The target was a phosphoesterase from Ruminococcus, approached here with a minibinder of 86 residues. The site posed a mixed chemical problem. Target residues F68, I85, Y86 and F102 offered greasy and aromatic surface, with P66 close by, while N58, N67 and N101 had polar groups that could be hydrogen bonded or left stranded. On the target helices, E93 and R96 put opposite charges near each other. A binder therefore had to cover the hydrophobic surface without neglecting the polar groups around it. Everything below, structures and binding outcomes alike, was predicted by computer; nothing was measured at the bench.

Target sequence: MRIIAMSDSHGNAYALKKIFERTKDTGDIFVHLGDGQRELDLMRAEYPSLEIHHVAGNCDYGSVSPNFEVIPCGDTKILITHGHIYGINYGRETLRCTAQNFGCKVALFGHTHCRYEGYEDGVYLMNPGSCSCPRDFNKPSYGFVDITPNGIITNIVDLD

The starting binder met this site mainly with two helices. Helix 1 supplied I9, L12, Y13, T16 and M17, with A18 in the loop just after it. Helix 4 supplied Y69, I72, A73, T76, V80, L83 and K84, the last forming a salt bridge with target E93. Mutations were tried one at a time, each on the incumbent, meaning the best design so far.

Starting binder: MSALKEMLIDLLYDMTMANNARKYYDAVKKGKKVAKVAKKKHPRLGKKLEDAVDNFEDEIKKGYKDDIYKAIAGVTAVIVKLLKAE

The first design carried T16→I, in helix 1. The I16 variant was predicted to bind the target far less avidly than the incumbent, so the starting binder stayed in place. T16 had packed against target F68 and I85, hydrogen bonded to Y86, and used its backbone to hydrogen bond to N67. I16 kept the backbone bond and touched F68, I85, Y86 and F102, but the hydrogen bond to Y86 was gone. Isoleucine has no polar group in its side chain to replace it, which may be part of the cost; extra greasy contact did not make up for it.

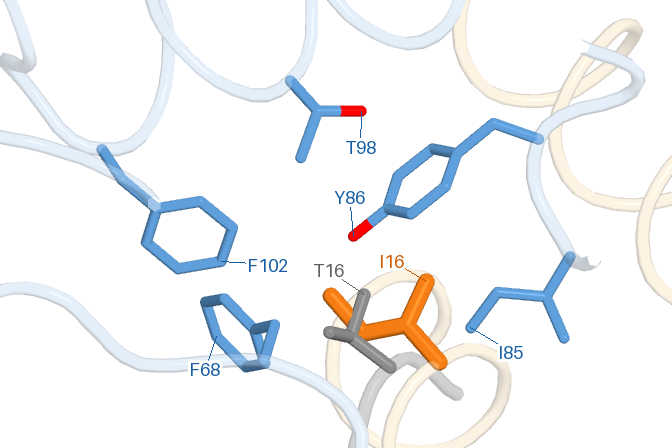
Close-up of T16→I, with the old side chain in gray, the new one in orange and target residues F68, I85, Y86, T98 and F102 in blue. Each close-up shows one of several predicted models, with close polar atoms joined by dashes; the discussion ignores those that don't recur across predictions.

Next came A18→Y, in the loop after helix 1. Grafting Y18 onto the incumbent was predicted to improve its grip on the target, and the mutation was carried forward. A18 had offered only a backbone hydrogen bond to target N67. That bond was not seen with Y18, whose side chain lay against S65 and P66 instead. The neighboring M17 now made a backbone hydrogen bond to N67. A broad aromatic ring can cover proline in a way that alanine's single methyl cannot, a likely reason for the gain.

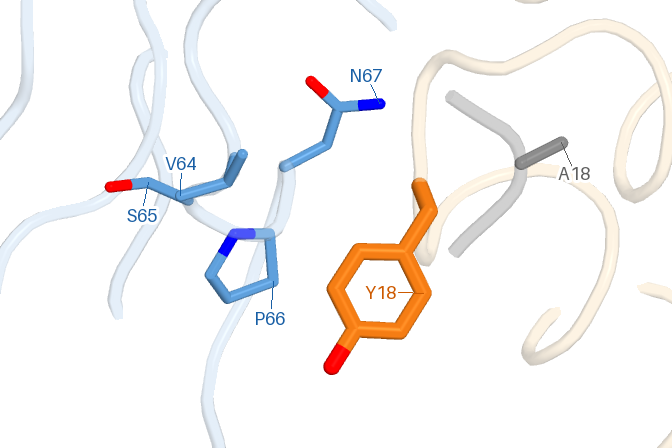
Close-up of A18→Y, with target residues V64, S65, P66 and N67.

Position 16 was then revisited with T16→H. Notebook remark: with H16 in place, the binder was expected to bind the target much worse, and the Y18 design remained the incumbent. H16 still packed on target F68, I85 and Y86 and still hydrogen bonded to Y86. What disappeared was the backbone hydrogen bond from position 16 to N67, along with the one from M17, and Y18 lost its contact with P66. Histidine is much bulkier than threonine, so it may have disturbed how this end of the helix settled.

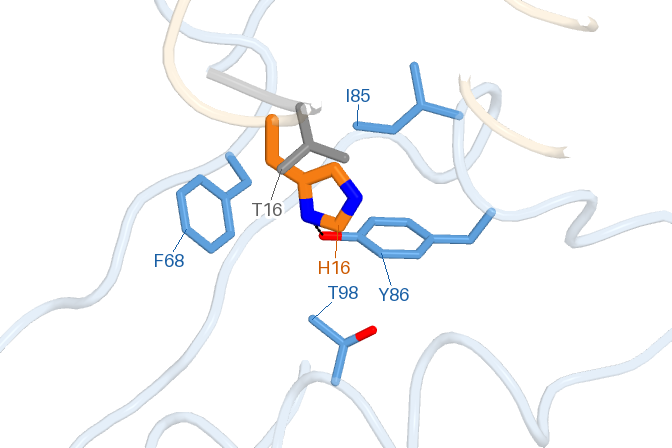
Close-up of T16→H, with target residues F68, I85, Y86 and T98.

T76→M changed the middle of helix 4. The M76 variant was predicted to bind far less avidly than the incumbent and was dropped. T76 had used its side chain to hydrogen bond to the backbone of target I85 while packing on Y86. M76 kept the packing but lost the hydrogen bond, which a methionine side chain is poorly suited to replace. Across the interface, I9 also lost its contacts with N101 and F102, so the damage was not confined to one residue.

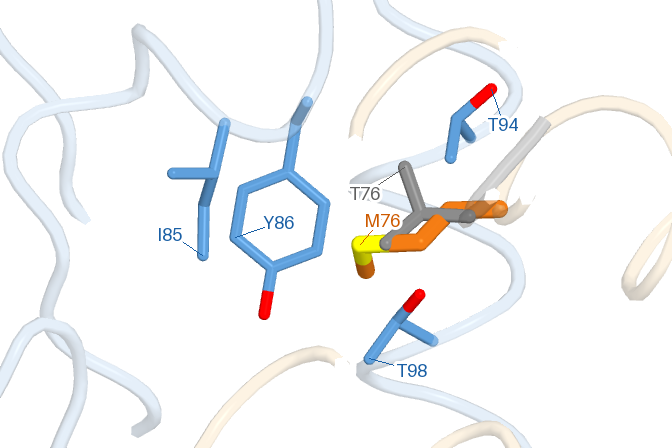
Close-up of T76→M, with target residues I85, Y86, T94 and T98.

L12→M swapped one hydrophobic side chain for another in helix 1. Grafting M12 onto the incumbent was predicted to loosen its grip on the target severely, and the mutation was not kept. L12 had packed firmly on target T98 and F102. M12 made only slight contact with T98 and Y86, and both I9 and Y13 let go of F102 as well. Methionine is similarly greasy but longer and more flexible, so shape rather than polarity seems the likelier issue.

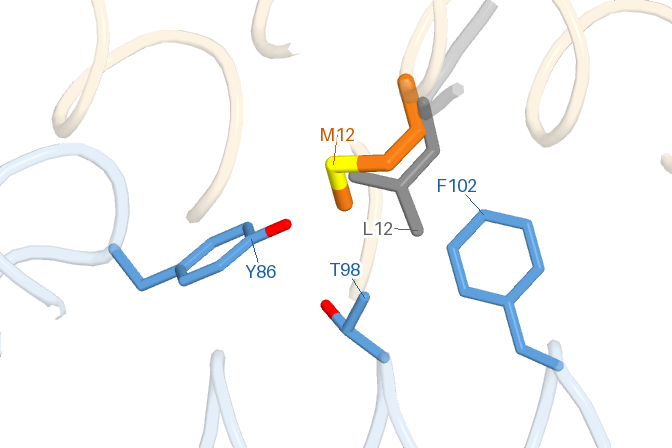
Close-up of L12→M, with target residues Y86, T98 and F102.

I72→P placed a proline within helix 4. Notebook remark: with P72 in place, the binder was predicted to bind the target far worse, and the incumbent stood. I72 had packed on target I85. For P72 the model gave no placement reliable enough to read contacts from. Proline tends to break helices, and this helix carries half the interface, so a disrupted helix is a reasonable suspicion.

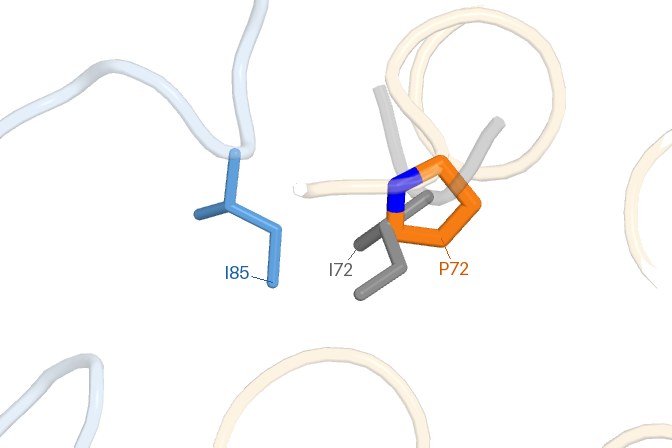
Close-up of I72→P, with target residue I85.

I9→N put a polar side chain near the start of the helix 1 contact surface. The N9 variant was predicted to bind the target far less avidly than the incumbent and went no further. I9 had packed on both N101 and F102 of the target. N9 formed a hydrogen bond to N101 but gave up F102, and Y13 lost F102 too. A small polar amide is a poor partner for a phenylalanine ring, and the new hydrogen bond evidently did not compensate in the prediction.

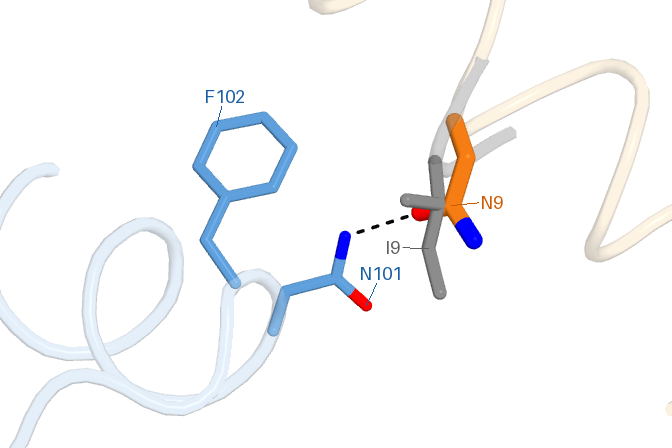
Close-up of I9→N, with target residues N101 and F102.

V80→T was a subtle change in helix 4, since the two side chains are nearly the same size. Grafting T80 onto the incumbent was nonetheless predicted to weaken its grip greatly, and V80 was retained. Both versions packed on target T94 and C97, and the only listed loss was the contact between L83 and N101. The contacts explain little here. The hydroxyl that threonine brings to a greasy spot may be the problem.

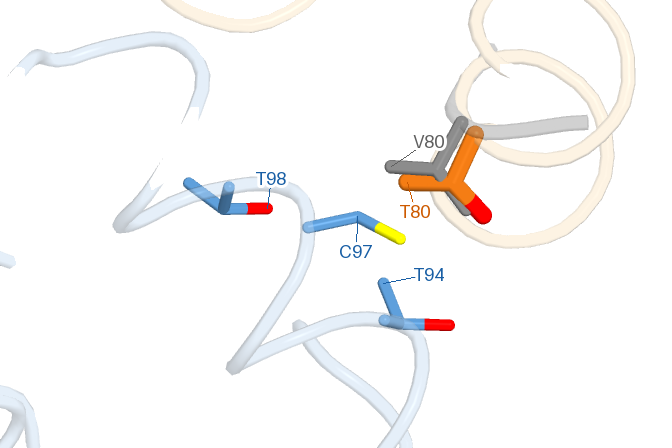
Close-up of V80→T, with target residues T94, C97 and T98.

Y69→G stripped a large side chain from the start of the helix 4 contact surface. Notebook remark: with G69 in place, the binder was expected to bind the target much worse, so Y69 remained. Y69 had packed on target N58 and H84. G69 only grazed H84 and I85. Some contacts appeared elsewhere, including K65 against N58, but Y18 came off P66. With no side chain, glycine leaves the space of the ring empty.

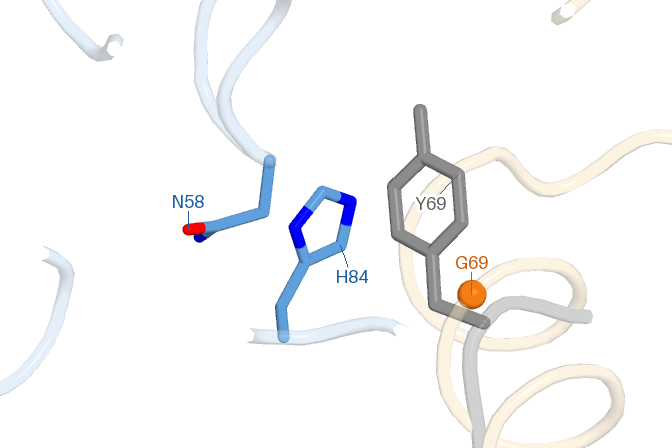
Close-up of Y69→G, with target residues N58 and H84.

L83→I exchanged two branched hydrophobic residues near the end of helix 4. The I83 variant was predicted to bind about as well as the incumbent, and with no gain to justify the change, L83 stayed. Both side chains packed on target N101. They are equal in size and greasiness, which fits the even result.

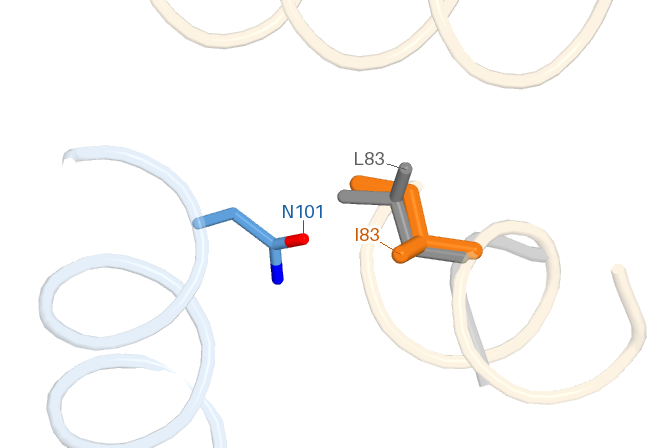
Close-up of L83→I, with target residue N101.

Y69→R tested a long, charged side chain where glycine had already been tried. Grafting R69 onto the incumbent was predicted to loosen its grip drastically, and it was rejected. R69 still packed on target H84, and its side chain gained a hydrogen bond to the backbone of N58. That was not enough. What arginine and glycine have in common is the absence of tyrosine's aromatic ring, which may be what this position needs.

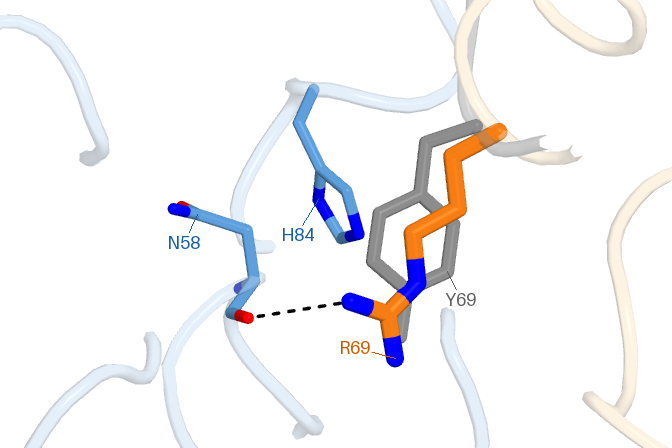
Close-up of Y69→R, with target residues N58 and H84.

M17→R put a positive charge near the end of helix 1. Notebook remark: with R17 in place, the binder was predicted to bind the target better, and it became the new incumbent, now carrying both R17 and Y18. Yet its contacts hardly moved. Like M17, R17 packed on target F68 and made a backbone hydrogen bond to N67, while T16 lost its hydrogen bond to Y86. Nothing in these contacts accounts for the gain.

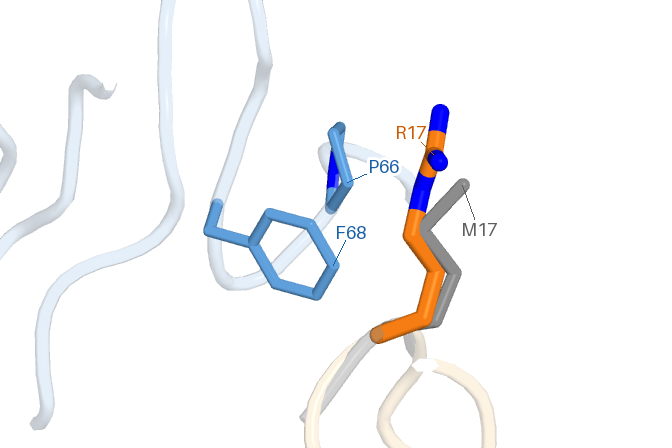
Close-up of M17→R, with target residues P66 and F68.

Y18→H tried a smaller, more polar ring in the loop. The H18 variant was predicted to bind the target less avidly than the incumbent, a plain loss though not a collapse, and Y18 was kept. Y18 had packed on target P66. H18 lost that contact and made a backbone hydrogen bond to N67, while T16 and N19 each lost theirs to the same residue. Histidine's smaller, more polar ring probably suits proline less well.

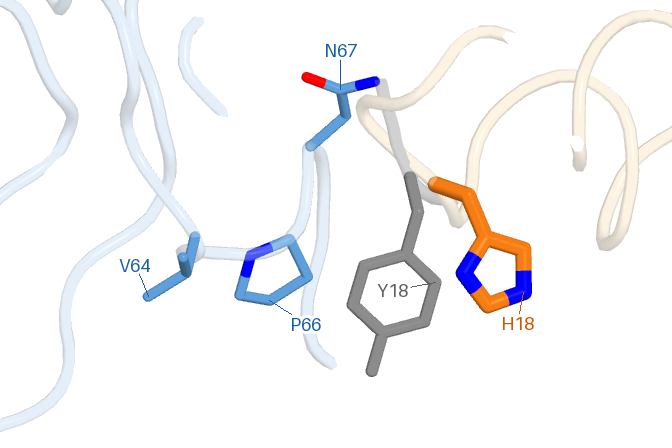
Close-up of Y18→H, with target residues V64, P66 and N67.

A73→D introduced a negative charge in helix 4. Grafting D73 onto the incumbent was predicted to weaken its grip on the target very markedly, and A73 was retained. The small A73 had packed on target I85. The model could not place D73 with confidence, so its contacts remain unknown. A charged group facing a hydrophobic isoleucine would be expected to be unfavorable.

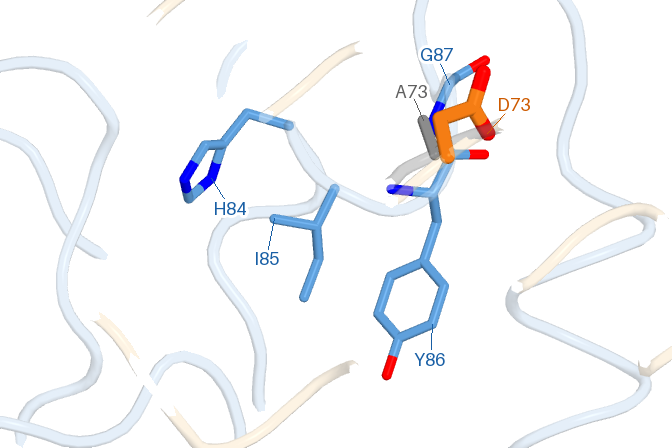
Close-up of A73→D, with target residues H84, I85, Y86 and G87.

I9→Y returned to position 9 with an aromatic side chain. The Y9 variant was predicted to bind the target far less avidly than the incumbent and was set aside. Y9 kept its packing on target N101 but lost F102, just as N9 had, and K84 lost its contact with C97. Tyrosine is considerably larger than isoleucine and may simply not fit.

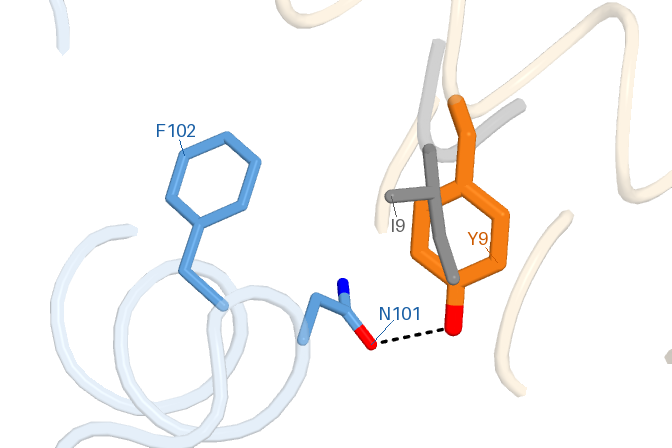
Close-up of I9→Y, with target residues N101 and F102.

The overall best was therefore the design with Y18 and R17, predicted to bind far better than the starting binder.

Best binder: MSALKEMLIDLLYDMTRYNNARKYYDAVKKGKKVAKVAKKKHPRLGKKLEDAVDNFEDEIKKGYKDDIYKAIAGVTAVIVKLLKAE

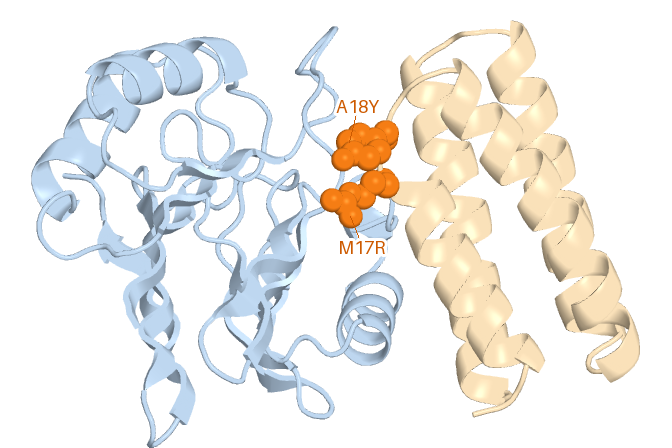
The whole complex, target in pale blue and binder in pale orange, with the side chains that differ from the starting binder as orange spheres.

The predictions favor a binder that keeps the hydrophobic core of this interface closely fitted. At position 9, isoleucine was preferred to both asparagine and tyrosine, and both replacements lost target F102. Position 12 wanted leucine rather than methionine, and position 80 valine rather than threonine. Position 83 was more forgiving, accepting leucine or isoleucine against N101.

Threonine was favored at 16 and 76. At 76 it pairs a hydrogen bond to the backbone of I85 with packing on Y86. At 16 both larger replacements failed, but the hydrogen bond to Y86 cannot be the whole story, since the best design lacks it. Tyrosine was favored at 69, beside N58 and H84, and at 18, against P66. Arginine at 17 helped for reasons the contacts do not reveal.

The things to avoid, on these predictions, are proline at 72, a negative charge at 73, and the assumption that a new hydrogen bond will repay lost packing: N9 and R69 each gained one, and both fared far worse.